Student: The target is the bacterial nucleoid-associated protein DDZ13_03340: MAGVGKLLKQAQKMQKQMEAIQEELAETILEVSSGGGAITIKINGQGDMQSIKIDPEFLKEDAEFVEETLLAAVQEASAKAKETSEEAMSAVSGGMGGFPGLM

The starting nanobody is: QVQLQESGGGLVQPGGSLRLSCAASGFTDDGGYMSWVRQAPGEGREWVSTIILRIGRKYYADSVEGRFTIARDNVKNTLYLLMDSLKSDDTAVYYCARVLLDKGGQPFAYWGQGTQVTVSS

Tutor: All structures and binding outcomes here are computed predictions, not measurements.

Student: Numbering each chain sequentially, is there any binding benefit from Ala97Asp in the binder's CDR3?

Tutor: Yes, a predicted benefit, so this becomes the baseline. Ala97 rests against target Phe99, whereas Asp97 has no steady partner. Elsewhere, binder Asp30 gains a salt bridge to target Lys80, and binder Tyr33 moves from target Ser90 to Phe99. The benefit may therefore be indirect.

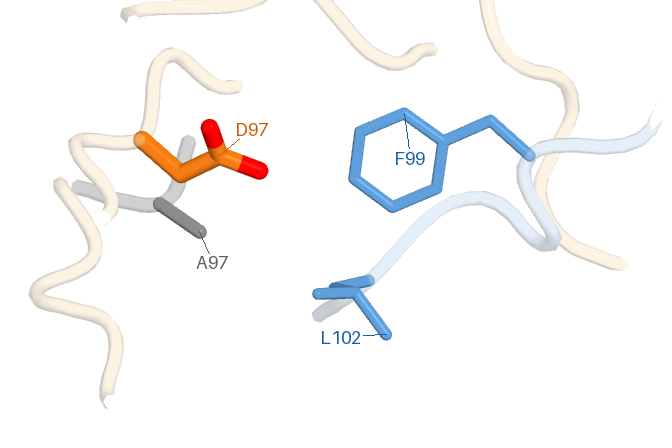
Ala97Asp near target Phe99 and Leu102, with the old side chain gray, the new one orange and target residues blue. The close-ups each come from a single predicted structure, whose polar contacts are dashed; a bond that most other predictions lack is treated as absent in the text.

Student: Does Asp29Phe+Arg54Tyr strengthen binding?

Tutor: No, predicted binding gets far weaker, and no reliable pose emerges. In the baseline, CDR2's Arg54 forms salt bridges with target Glu83 and Glu87, which neutral tyrosine cannot do. That loss may outweigh any relief from removing CDR1's Asp29, a negative charge near those glutamates, though the swaps aren't separated.

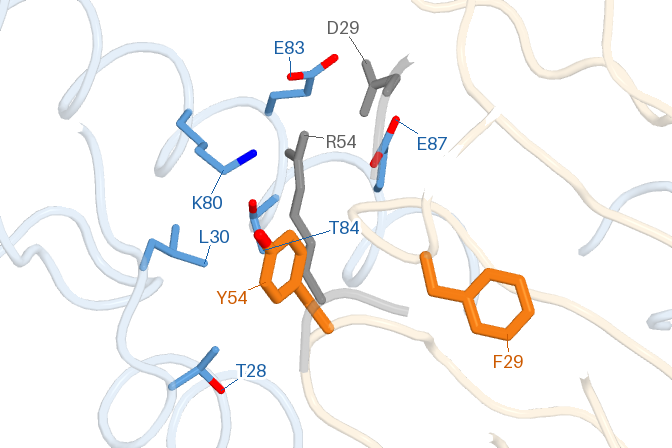
Asp29Phe+Arg54Tyr, with target Lys80, Glu83, Thr84 and Glu87.

Student: Does binding get worse or better with Ser35Val?

Tutor: Worse, the prediction says. CDR1's Ser35 only grazes target Phe99, and valine finds no lasting contact. The binder shifts, returning its Tyr33 to target Ser90 and losing the bridge from its Asp30 to target Lys80. The branched side chain may disturb the arrangement that came with Asp97.

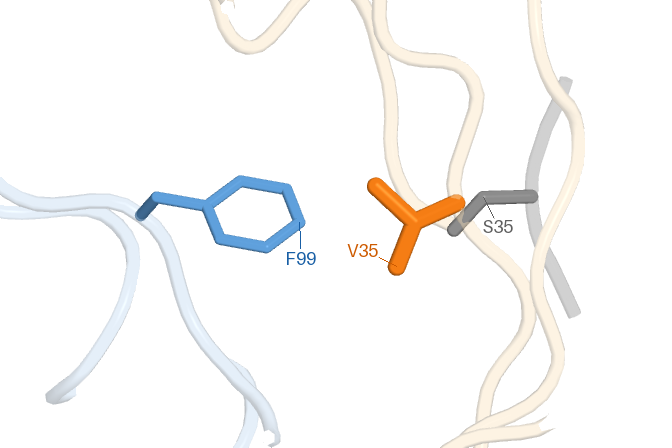
Ser35Val, with target Phe99.

Student: Any benefit from Gly32Lys+Ile55Ser?

Tutor: None. It's a large predicted liability, with no dependable pose. In the baseline, the backbone of CDR1's Gly32 hydrogen-bonds to target Glu87, while CDR2's Ile55 lies against target Ile21, Glu24 and Thr28. Lysine could crowd the first site, and small, polar serine could leave the second underfilled.

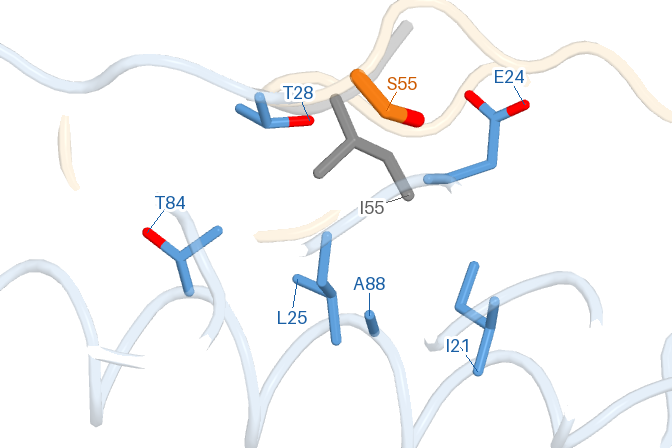
Ile55Ser overlaid on the earlier pose, with target Ile21, Glu24, Leu25 and Thr28.

Student: Does Arg57Tyr+Tyr59Asn, in CDR2, strengthen binding?

Tutor: Yes, it strengthens predicted binding, and both swaps join Asp97 in the baseline. Arg57 makes a salt bridge with target Glu24; Tyr57 gives that up but spreads across target Ala20, Ile21, Glu24 and Met96. Tyr59 only brushes target Ile21 and Val92, whereas Asn59 sits against Met96. The pose shifts, and binder Tyr33 now hydrogen-bonds to the backbone of target Ser90. A broad ring plausibly suits this largely nonpolar patch, but the credit belongs to the pair.

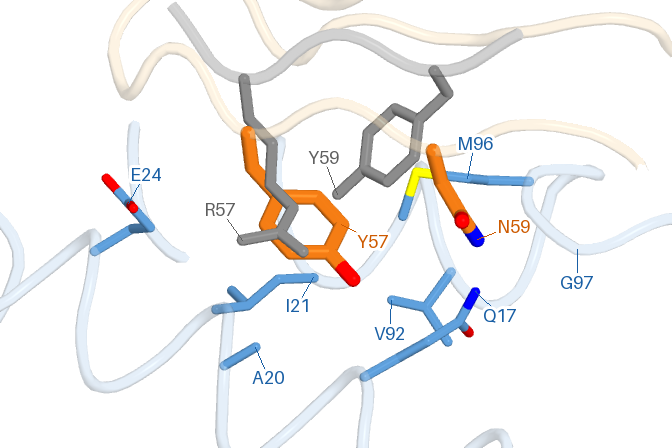
Arg57Tyr+Tyr59Asn, with target Ala20, Ile21, Glu24 and Met96.

Student: Is binding worse or better with Asp29Ile+Tyr57Phe?

Tutor: Worse, as modelled. Phe57 keeps tyrosine's target partners, and Ile29 removes a like-charge pairing without making a contact of its own. Binder Arg54 loses its hydrogen bond to target Thr84, which may matter, but the contacts don't show which swap is responsible.

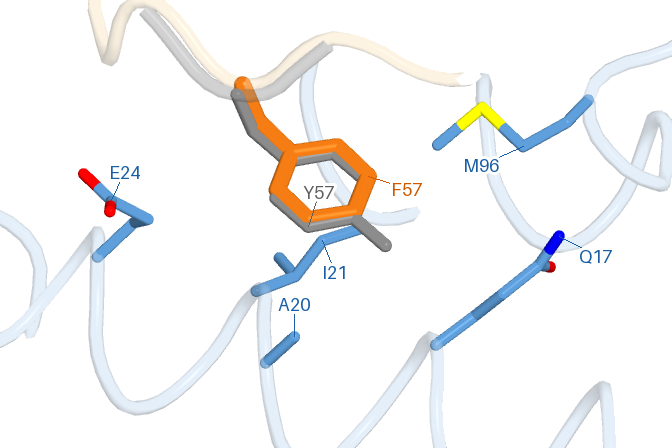
Tyr57Phe, with target Ala20, Ile21, Glu24 and Met96.

Student: Any benefit from Ile55Glu?

Tutor: None. It's a severe predicted liability, and the binder can't be placed with confidence. Ile55 nestles against target Glu24, Leu25 and Thr28. Glutamate would put a negative charge beside Glu24 and replace a nonpolar contact with a group that prefers water, both likely costs.

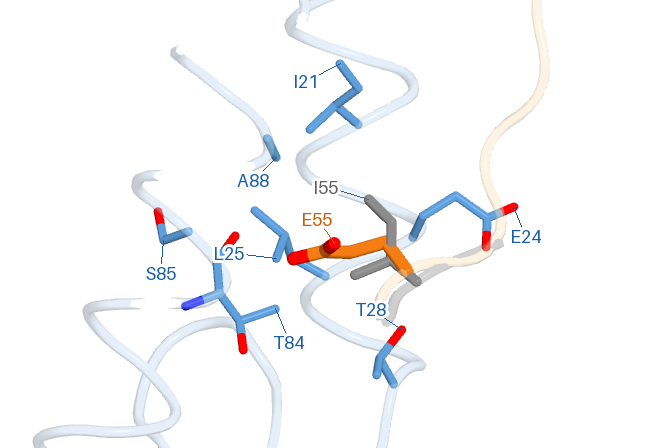
Ile55Glu overlaid on the earlier pose, with target Glu24, Leu25 and Thr28.

Student: Does Asp97Ala+Leu101Phe, in CDR3, strengthen binding?

Tutor: No, computed binding gets weaker. Neither residue at binder position 97 holds a target contact in this trial. Leu101 lies against target Glu86 and Glu87, while Phe101 meets Glu87 and Ser90, and binder Tyr33 loses its hold on Ser90. The new ring may compete with Tyr33, though undoing the earlier helpful swap could also contribute.

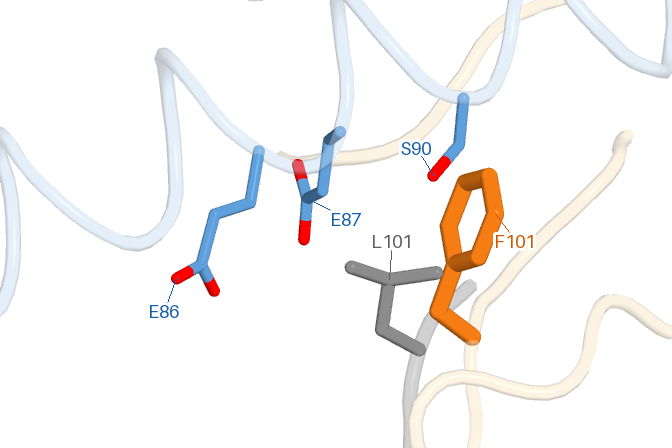
Leu101Phe, with target Glu86, Glu87 and Ser90.

Student: Does binding get worse or better with Gly32Asn?

Tutor: Far worse, by prediction. Asn32 touches target Glu87 and hydrogen-bonds to Ser90, but glycine's backbone bond to Glu87 disappears, as do binder Tyr33's contacts with Ser90. A side chain here seems to displace interactions worth more than those it adds.

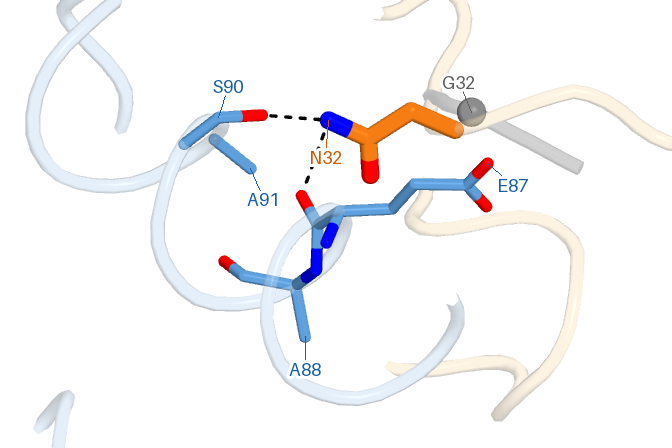
Gly32Asn, with target Glu87, Ala88, Ser90 and Ala91.

Student: Any benefit from Tyr33Met, in CDR1?

Tutor: None, and the predicted cost is large. Tyr33 covers target Ser90 and Ala91 and hydrogen-bonds to Ser90's backbone. Methionine keeps Ala91 and reaches target Met96, but lets go of Ser90. The pose changes, taking binder Trp47 and Thr50 off Met96. Tyrosine's rigid ring and hydroxyl probably help seat the binder in a way a flexible chain cannot.

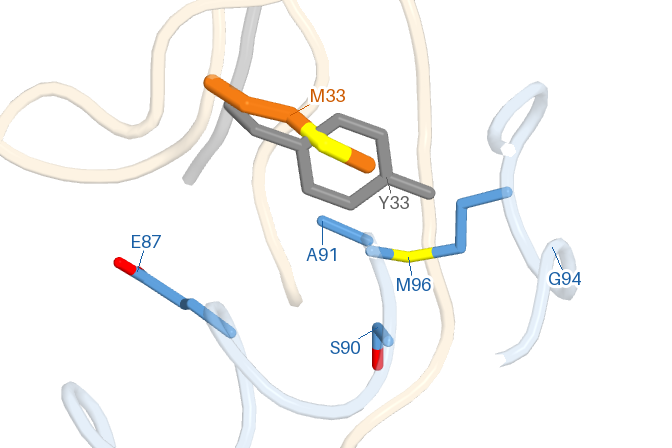
Tyr33Met, with target Ser90, Ala91 and Met96.

Student: Does Gly31Phe+Arg54Glu strengthen binding?

Tutor: No, modelled binding gets much weaker. CDR1's Gly31 skims target Glu87, and Phe31 gains contact with target Glu83. Glu54 retains the hydrogen bond to target Thr84 but loses arginine's salt bridges to Glu83 and Glu87. Reversing the charge at this acidic patch is a likely cause, though this trial doesn't isolate it.

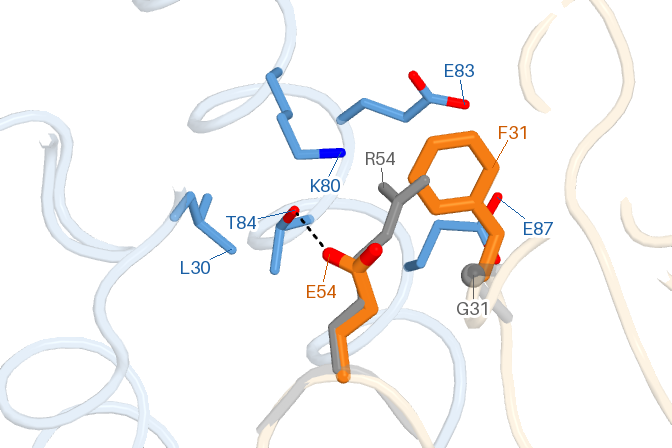
Gly31Phe+Arg54Glu, with target Glu83, Thr84 and Glu87.

Student: Is binding worse or better with Tyr33Asn+Tyr57Glu?

Tutor: Far worse is the prediction, with no trustworthy pose. Asparagine is probably too short to replace binder Tyr33 over target Ser90 and Ala91. Glu57 would bring charge to the patch around target Ile21 and Met96, next to the already negative Glu24. Either swap could do the damage.

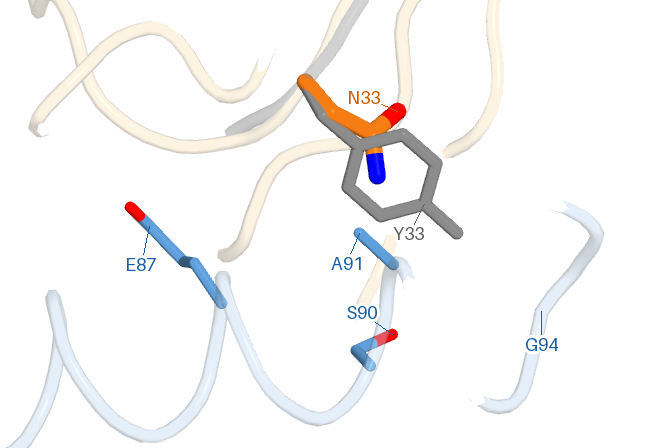
Tyr33Asn overlaid on the earlier pose, with target Glu87, Ser90 and Ala91.

Student: Any benefit from Gly104Asp?

Tutor: No predicted benefit, no harm. Neither glycine nor aspartate at this CDR3 position keeps contact with the target, which may be why the added charge is tolerated. The baseline retains glycine.

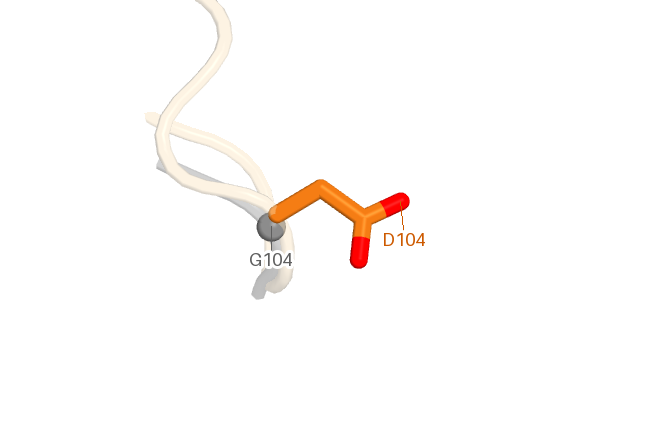
Gly104Asp, with no target residue close enough to be drawn.

Student: Does Gly31Arg+Ile55Trp strengthen binding?

Tutor: No, predicted binding falls sharply, and the pose is uncertain. Tryptophan may be too bulky for Ile55's place against target Glu24, Leu25 and Thr28. Arginine might seem suited to target Glu87, which binder Gly31 just reaches, but it also adds bulk and restricts the loop's backbone. Their effects can't be separated here.

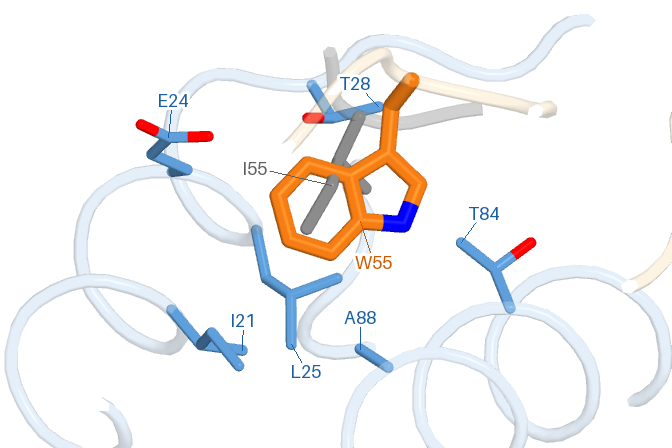
Ile55Trp, with target Ile21, Glu24, Leu25 and Thr28.

Student: Does binding get worse or better with Tyr33Ile+Pro107Ser?

Tutor: Much worse, as computed, with no convincing pose. Isoleucine lacks the hydroxyl and reach that let binder Tyr33 bond to target Ser90's backbone. CDR3's Pro107 hardly meets Ser90, although replacing it could loosen the loop. Losing Tyr33 is a plausible cause, given the methionine result.

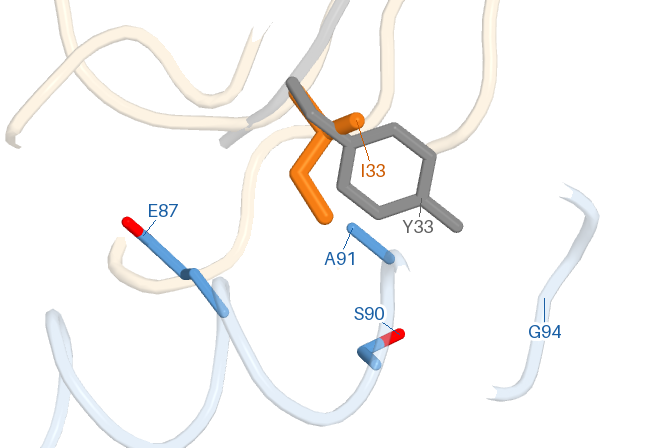
Tyr33Ile overlaid on the earlier pose, with target Ser90, Ala91 and Gly94.

Student: Any benefit from Arg54Asn?

Tutor: None. It's a predicted liability. The salt bridges to target Glu83 and Glu87 and the hydrogen bond to Thr84 give way to glancing contacts with target Thr28, Thr84 and Glu87. Binder Tyr33 also loses its hydrogen bond. This lone swap suggests that arginine's length and positive charge matter here.

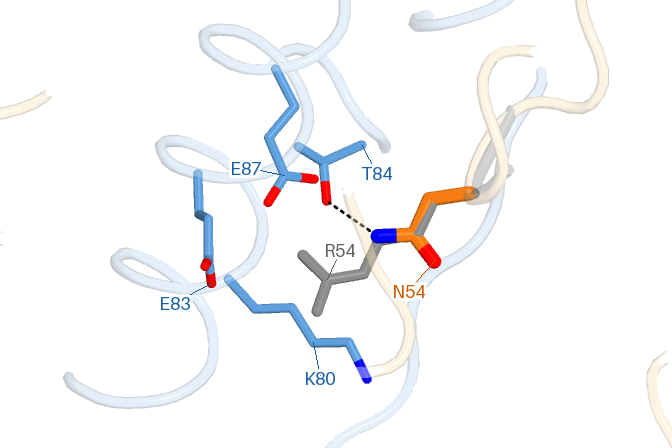
Arg54Asn, with target Lys80, Glu83, Thr84 and Glu87.

Student: Does Ile52Val+Tyr57Glu strengthen binding?

Tutor: No, binding is expected to be far weaker, and no pose is credible. CDR2's Ile52 sits among target Ile21, Ala88, Ala91 and Met96, sharing Ile21 and Met96 with binder Tyr57. Shortening one side chain and making the other acidic probably undermines the same nonpolar cluster, in unknown shares.

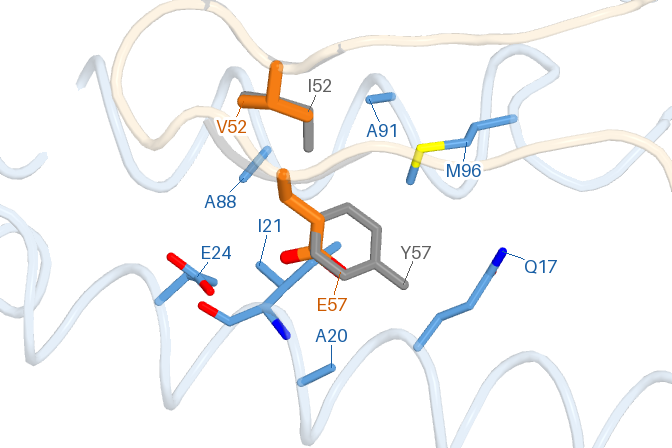
Ile52Val+Tyr57Glu overlaid on the earlier pose, with target Ile21, Glu24, Ala88, Ala91 and Met96.

Student: Is binding worse or better with Leu101Tyr?

Tutor: Worse, by prediction. Like phenylalanine, tyrosine keeps target Glu87 but trades Glu86 for Ser90. The binder shifts, and its Tyr33 loses the bond to Ser90's backbone. With Asp97 retained this time, the result supports the idea that a ring at binder position 101 intrudes on Tyr33.

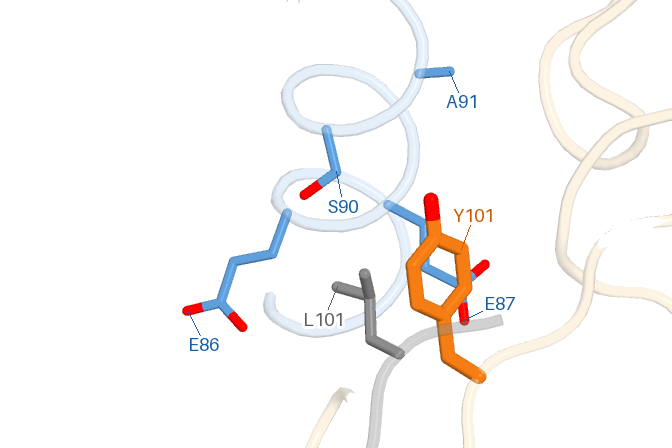
Leu101Tyr, with target Glu86, Glu87 and Ser90.

Student: Any benefit from Gly31Ser+Tyr57Arg?

Tutor: None. It's modelled as a liability. Ser31 makes only faint contact with target Glu83 and Glu87. Arg57 restores the salt bridge to target Glu24 but gives up Ala20 and Met96, and in the shifted pose binder Tyr33 bonds to target Ser90 without engaging its backbone. Broad packing may be worth more than that bridge, though serine could share the blame.

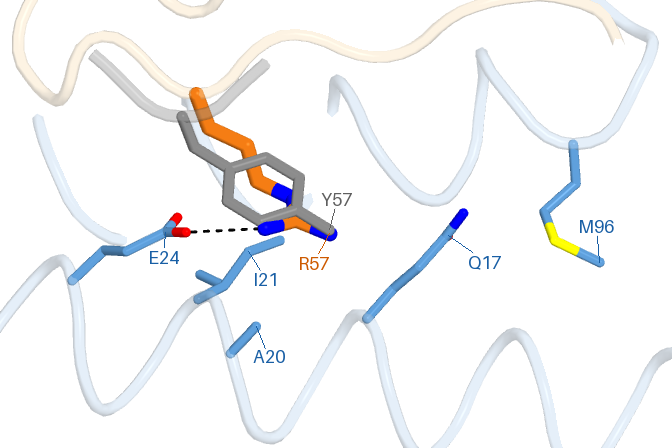
Tyr57Arg, with target Ala20, Ile21, Glu24 and Met96.

Student: Which design comes out best overall?

Tutor: The one carrying Arg57Tyr+Tyr59Asn+Ala97Asp. It is predicted to bind far better than the start, with moderate confidence in its interface. Its sequence is: QVQLQESGGGLVQPGGSLRLSCAASGFTDDGGYMSWVRQAPGEGREWVSTIILRIGYKNYADSVEGRFTIARDNVKNTLYLLMDSLKSDDTAVYYCDRVLLDKGGQPFAYWGQGTQVTVSS

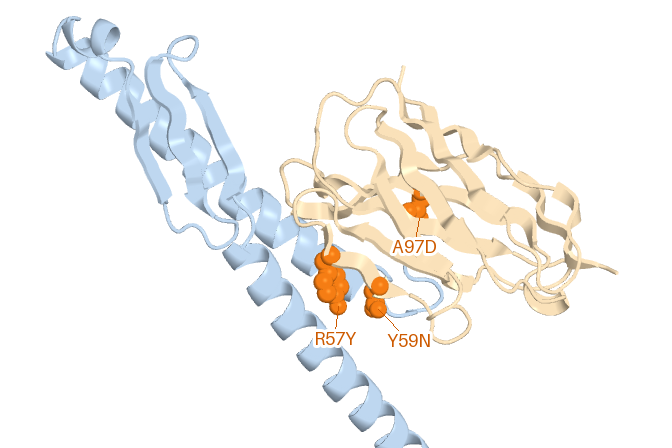
The whole final complex, with the target pale blue, the binder pale orange and the changed side chains Tyr57, Asn59 and Asp97 as orange spheres.

Student: What does this target want from a binder?

Tutor: The predictions favor a long, positive side chain, binder Arg54, facing target Glu83 and Glu87. Beside it, they favor nonpolar and aromatic packing from binder Ile52, Ile55 and Tyr57 across the target surface around Ile21, Leu25, Ala91 and Met96. Tyr57 is favored together with the small, polar Asn59, while Asp97 seems to help indirectly.

In CDR1, they favor Gly32, with its backbone bonded to target Glu87, and Tyr33, whose ring and hydroxyl engage target Ser90. In CDR3, leucine at 101 fares better than an aromatic ring.

They argue against acidic residues at binder positions 54, 55 and 57, with the cleanest evidence at 55, and against adding a side chain at 32 or replacing Tyr33. Gaining a contact is no advantage in these predictions when it costs Tyr33 its bond to the target's backbone.